# Tuning a minibinder against a staphylococcal toxin-domain protein

The target is a Novel toxin 15 domain-containing protein from Staphylococcus, possibly a single domain of it: MKFRISIKNIQRSFTPNHQVTHTPKDSRVKSEGRHVGHTNNSRENIKRIEPISVGFKRNIKHDEKEFYRQLKDQEAGLNKLTVKEYMDNREKYIKNGRDIEAKHYQKEARNKVKNEKLEELLNQGFSKHEAKARVNKMFRKQAALHNPDMIAGEYAHNIGGLGDKNINSSLGSQWKYRIDDLDFQIYEQSKKFNEKELEQLYLNISLN

The starting binder has three helices and 71 residues: MTEEEKDALEAESKRLARELVPHFQAVYGAGASDGASDKAGHDFVESLRPHVTKKDFRVALFEVFKEDRAQ

Co-folded model of the target and the binder:
């Protein structure tokens, strides 16, 4: 049984929005000797790919400080990955979905923080019942954060702490519309390197 | 679904993913994505239902990226 589907209409849908295409690709004018952003994300000897920028949108109802805090934590998490690690984690996620143990790690991290607060309240003299009620209310809007979400190639066990649940969900939803382009850009850059080099070459992602 | 039908679906999904590569290449080197090209790809795949799922297409797209690197 065969399906024949024309892609002609989707090519018209790809017409770029003028407002978006400010291209910083300027390979002829690389700031020699001043390329700190490429060669130094905290160490001089770390090799990184050329910079890739991914834009995100903040819902106007979401706190700006918390939004950018979570976004930059995800950026930092991505930039700890080698290209090889990213590619392997992405393949695993695409084929197998979210690792079932990721929910376990998130639950454990969240429970650890809740238990610490519970003990604090008990030491202040609250009954067990009252302390539990207060903790549950405090943490109702908090989620354990991956840095970044596994959809973007991070390890299931890498939890960056707690943060606003609605902001975390918004970032996760936006990754679904950005991840294929990020994959493409990383794979295009990887063509210049062999497998051994990819194990020592780090990402260089800017989330904005 | 039979094994033959599964193979045919995977092959068609891969053929469609290959046709999208030029669109990704058009945005390559901008150093930024606002999700416009990925959304267009997503909307296209959504129009293929029920024959091609989003997962089938994304698997195919990733395999196309891997093949392009191996060349």

The site centers on target helices that mix nonpolar side chains (Ile94, Phe184, Tyr187) with acidic ones (Glu91, Asp180, Asp181). The starting binder also touches a hydrophobic stretch near the target's N-terminus. All structures and binding effects here are computed, and none has been tested experimentally.

Each round mutates the parent sequence, meaning the best binder so far.

## Round 1

What does Arg69 to Lys do? It is predicted to boost binding and is carried forward. Arginine lies against target Tyr187 and Lys191 and hydrogen-bonds to Ser190 and the Phe193 backbone. Lysine bonds to the backbones of both Ser190 and Phe193 and reaches target Leu198. Its amino group may suit those carbonyls, though the binder also shifts, gaining hydrogen bonds elsewhere.

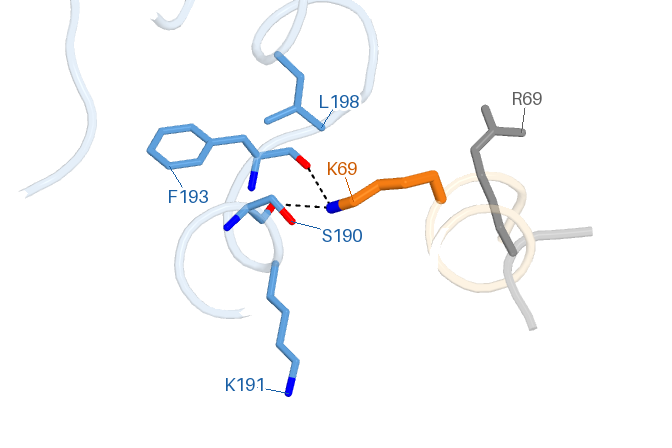
Arg69 (gray) to Lys (orange), with target Ser190, Lys191, Phe193 and Leu198 in blue. Each close-up shows one of several predicted models, with close polar atoms joined by dashes; the text goes by what most predictions agree on, which may be fewer bonds.

## Round 2

How do Asp38 to Ala, Gly41 to Ala, Lys55 to Arg and Phe65 to Met fare together? They are predicted to diminish binding sharply. Phe65 spans target Met87 and Tyr187, whereas methionine keeps only Tyr187, and position 41 loses its backbone hydrogen bond to target Asp181. Either loss could matter, but neither is isolated.

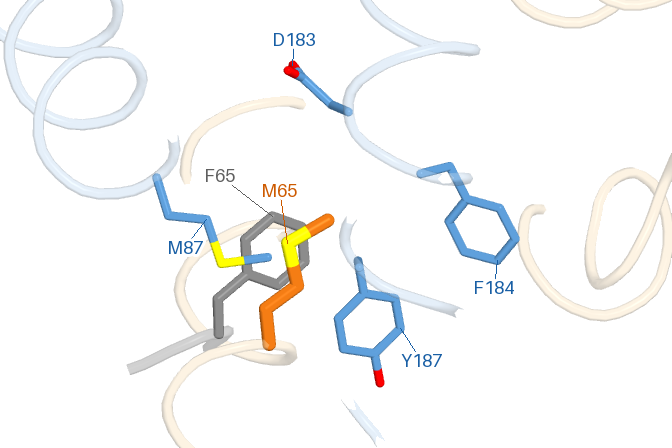
Phe65 to Met, with target Met87 and Tyr187.

## Round 3

What about Glu12 to Ala, Glu19 to Ser, Leu48 to Glu and Arg58 to Tyr? Predicted binding diminishes. Arg58's salt bridge to target Asp180 becomes a neutral hydrogen bond, position 19 leaves target Ile7, and the binder docks differently. Losing the charge pair plausibly contributes.

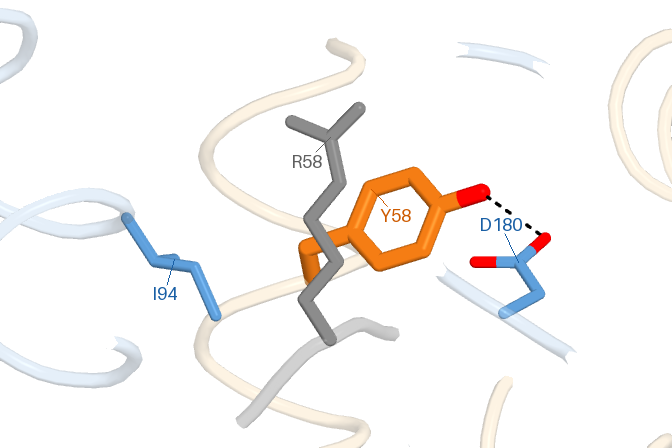
Arg58 to Tyr, with target Ile94 and Asp180.

## Round 4

What follows from Asp43 to Leu with Phe44 to Met? The pair is predicted to diminish binding. Phe44 rests against target Phe14, while methionine finds no stable partner. Leu43 only grazes target Ser13, probably too little to replace the aromatic contact.

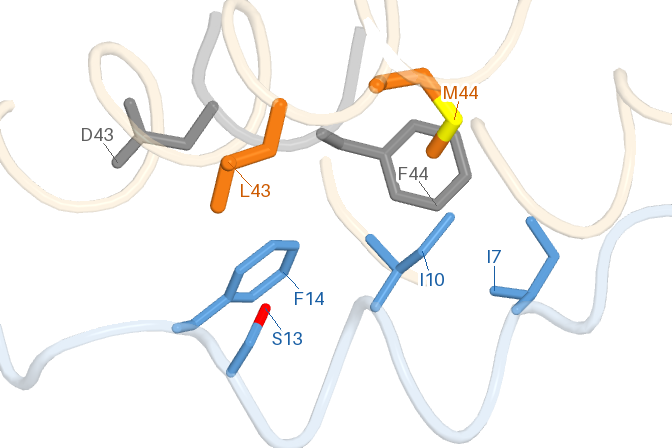
Asp43 to Leu and Phe44 to Met, with target Ser13 and Phe14.

## Round 5

How does the binder respond to Tyr28 to Leu and Asp38 to Ala? A boost in binding is predicted, and both join the parent sequence. Leu28 stays against target Phe184 but lacks tyrosine's hydrogen bond to target Asp181, which now bonds to binder Ser37. Ala38 settles against target Arg178, where aspartate made only glancing contact. Removing an acid near Asp181 may help, and Ala38 now seems unlikely to explain round 2 by itself.

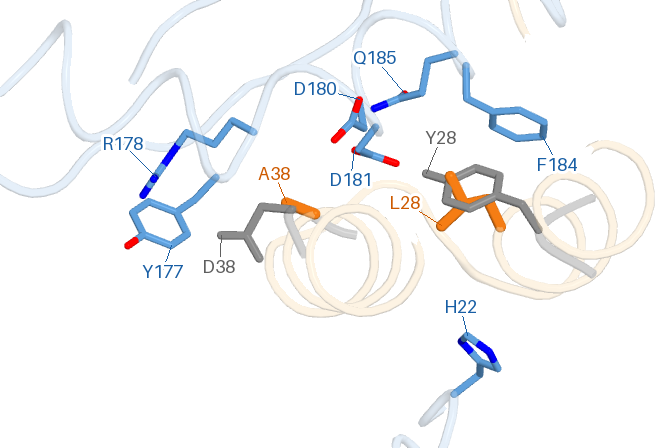
Tyr28 to Leu and Asp38 to Ala, with target Arg178, Asp181 and Phe184.

## Round 6

What does Asp68 to Leu do alone? It is predicted to diminish binding greatly. Aspartate hydrogen-bonds to target Tyr187, which leucine's side chain cannot do. The binder takes a different pose, with Leu68 merely brushing target Phe184 and Lys191, so that bond may help orient it.

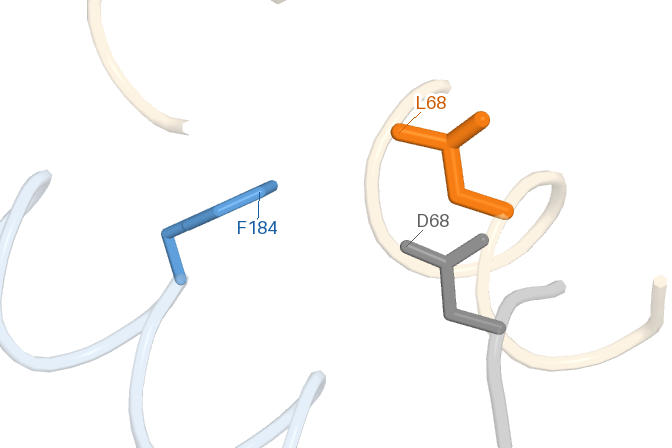
Asp68 to Leu, with target Phe184.

## Round 7

And Leu20 to Phe alone? Modeled binding diminishes steeply. Leucine nestles against target Ile7 and Ile10, while phenylalanine holds no lasting contact. The larger ring apparently fits poorly in this parent sequence.

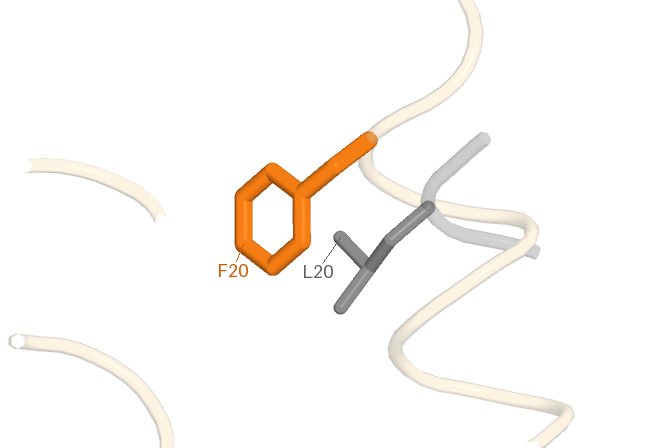
Leu20 to Phe, with no target residue near enough to draw.

## Round 8

What comes of Phe24 to Asn, Ala30 to Arg, Phe62 to Met and Phe65 to Leu? The set is predicted to diminish binding severely. Position 24 loses target Phe184, and positions 62 and 65 both lose target Met87. Removing three aromatic rings probably leaves the target helices less well covered, though their separate costs are unknown.

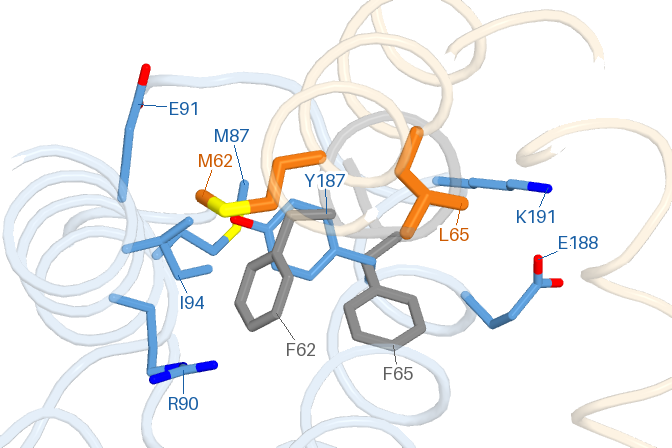
Phe62 to Met and Phe65 to Leu, with target Met87, Ile94 and Tyr187.

## Round 9

What happens with Phe65 to Gly? Binding is predicted to diminish drastically. The ring that touched target Met87 and Tyr187 is gone, and the binder can no longer be placed reliably. Glycine may both leave a gap and loosen the third helix.

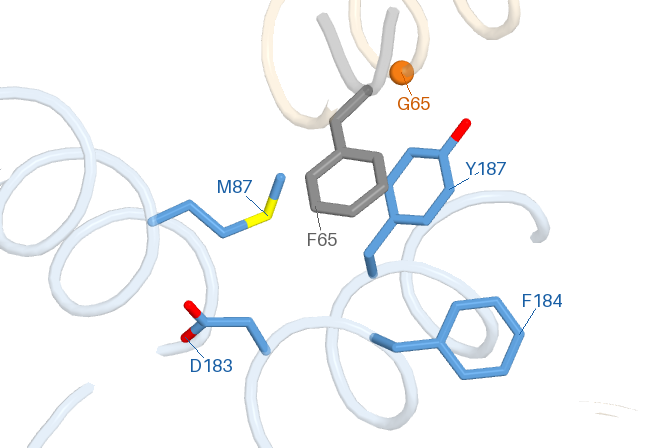
Phe65 to Gly, with target Met87, Asp183, Phe184 and Tyr187.

## Round 10

How do Leu16 to Glu and Ala38 to Glu fare? Together they are predicted to diminish binding markedly. Leu16 touched target Ile5 and Ala38 touched target Arg178, but neither glutamate keeps a partner in the altered pose. Negative charge likely suits neither the nonpolar Ile5 nor the acids near Arg178.

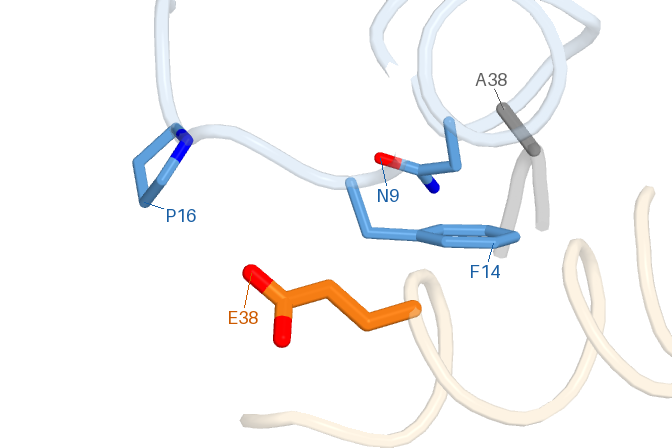
Ala38 to Glu, with target Asn9, Phe14 and Pro16.

## Round 11

What about Leu28 to Tyr with Phe62 to Met? Predicted binding is greatly diminished. Position 28 retains target Phe184. Methionine keeps target Met87 and Ile94 but loses Arg90 and Asp183, suggesting that a broad ring fills this spot better. The tyrosine may share the blame.

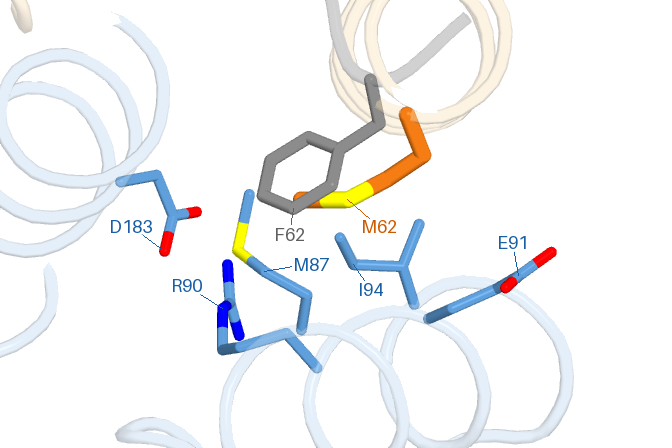
Phe62 to Met, with target Met87, Arg90, Ile94 and Asp183.

## Round 12

What do Leu20 to Phe, Phe24 to Met, Leu28 to His and Lys69 to Arg do together? They are predicted to boost binding, and all four are carried forward. Position 20 moves from target Ile7 and Ile10 to Asp180. Met24 and His28 both keep target Phe184, and histidine adds a hydrogen bond to target Asp181. Arg69 retains target Leu198, adds Tyr187, Ser190 and Lys191, and forms a salt bridge with Glu195.

Phe20 and Arg69 each came off worse in single comparisons, so context seems to matter. Flexible Met24 might make room for Phe20, but no one mutation can take the credit.

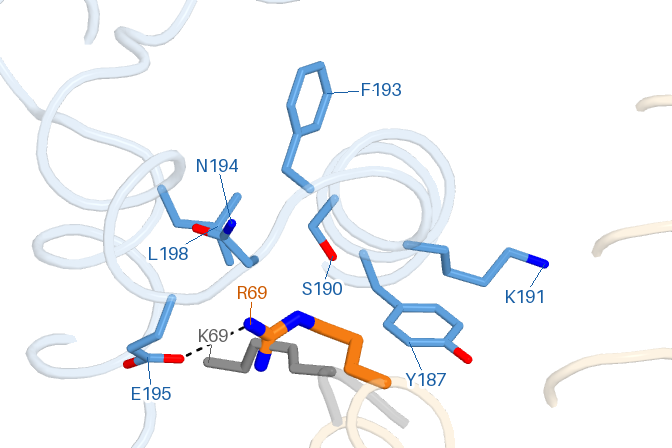
Lys69 to Arg, with target Tyr187, Lys191, Glu195 and Leu198.

## Round 13

What follows from Met24 to Ile, Gln25 to Tyr, Lys55 to Glu and Arg58 to Asn? The combination is predicted to diminish binding strongly. Position 24 loses target Asp181, position 55 leaves target Lys95, and position 58 gives up target Ile94 and the Asp180 salt bridge. New bonds to target Lys176 and Lys191 apparently fail to compensate.

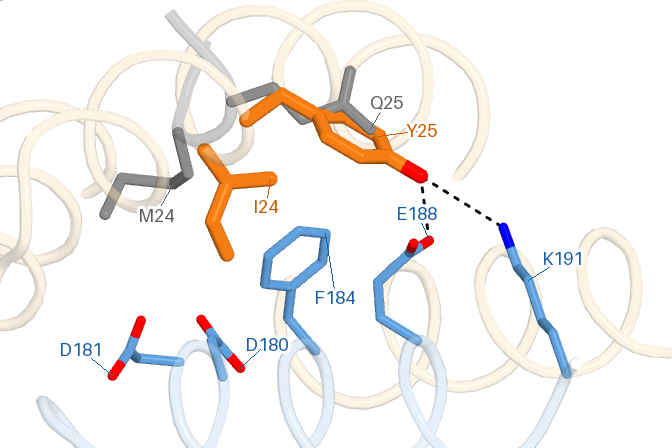
Met24 to Ile and Gln25 to Tyr, with target Phe184, Glu188 and Lys191.

## Round 14

How about Ser37 to Gln and Ala38 to Ile? Predicted binding is about level, so the parent sequence stays. Isoleucine extends beyond target Arg178 to Tyr177 and Asp181, while glutamine loses serine's hydrogen bond to Asp181. The effects may cancel.

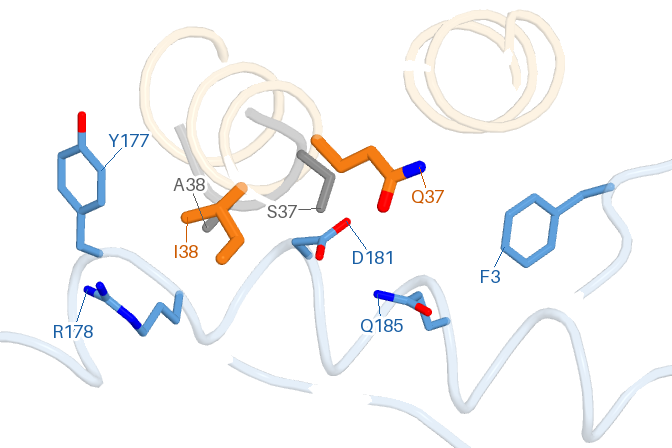
Ser37 to Gln and Ala38 to Ile, with target Tyr177, Arg178 and Asp181.

## Round 15

What do Asp34 to Val and Ser37 to Glu bring? Little change in binding is predicted, and neither is kept. Valine trades a hydrogen bond to target Ser53 for added contact with Val54, and glutamate only skims target Asp181. Neither lost hydrogen bond appears essential.

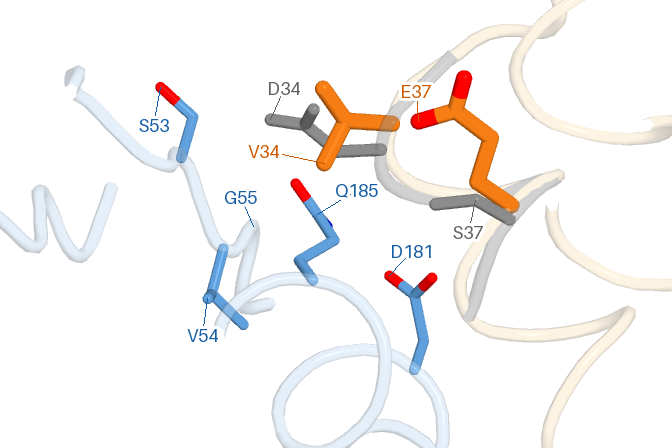
Asp34 to Val and Ser37 to Glu, with target Ser53, Val54 and Asp181.

## Round 16

What results from Phe20 to Arg, Phe65 to Thr, Lys66 to Asn and Arg69 to Trp? They are predicted to diminish binding heavily. The mutations remove two interface rings and the side chains that form salt bridges with target Glu91 and Glu195. No dependable pose emerges, so there are no new contacts to explain the result.

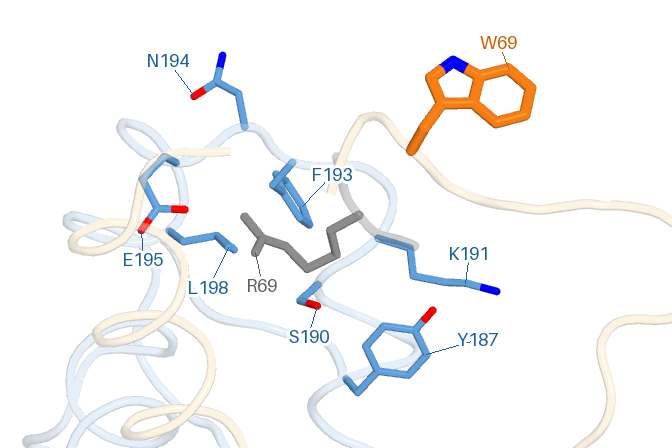
Arg69 to Trp, laid onto the parent sequence's pose, with target Tyr187, Glu195 and Leu198.

## What this target wants

The best design comes from round 12 and is predicted to bind far better than the start: MTEEEKDALEAESKRLAREFVPHMQAVHGAGASDGASAKAGHDFVESLRPHVTKKDFRVALFEVFKEDRAQ

It differs from the start by Leu20 to Phe, Phe24 to Met, Tyr28 to His and Asp38 to Ala.

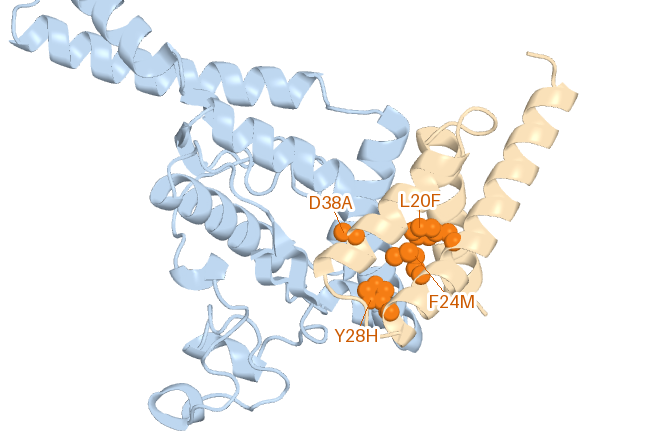
The final complex, with the target pale blue, the binder pale orange and the changed side chains as orange spheres.

The predictions favor aromatic rings on the binder's third helix: Phe62 against target Met87 and Ile94, and Phe65 against target Tyr187. Around them, binder Arg58, Lys66 and Arg69 pair with target Asp180, Glu91 and Glu195, respectively, although lysine can also serve at 69. On the first helix, the favored combination is Phe20 with Met24 and His28, the latter two covering target Phe184 and Asp181. Binder positions 34 and 37 look tolerant, and 38 accepts nonpolar alanine or isoleucine.

Single mutations argue against glycine at binder position 65, leucine in place of Asp68, and Phe20 introduced alone. Less directly, the predictions disfavor combinations that replace Arg58 or Phe44, put methionine at 62, or add glutamates at 16 and 38.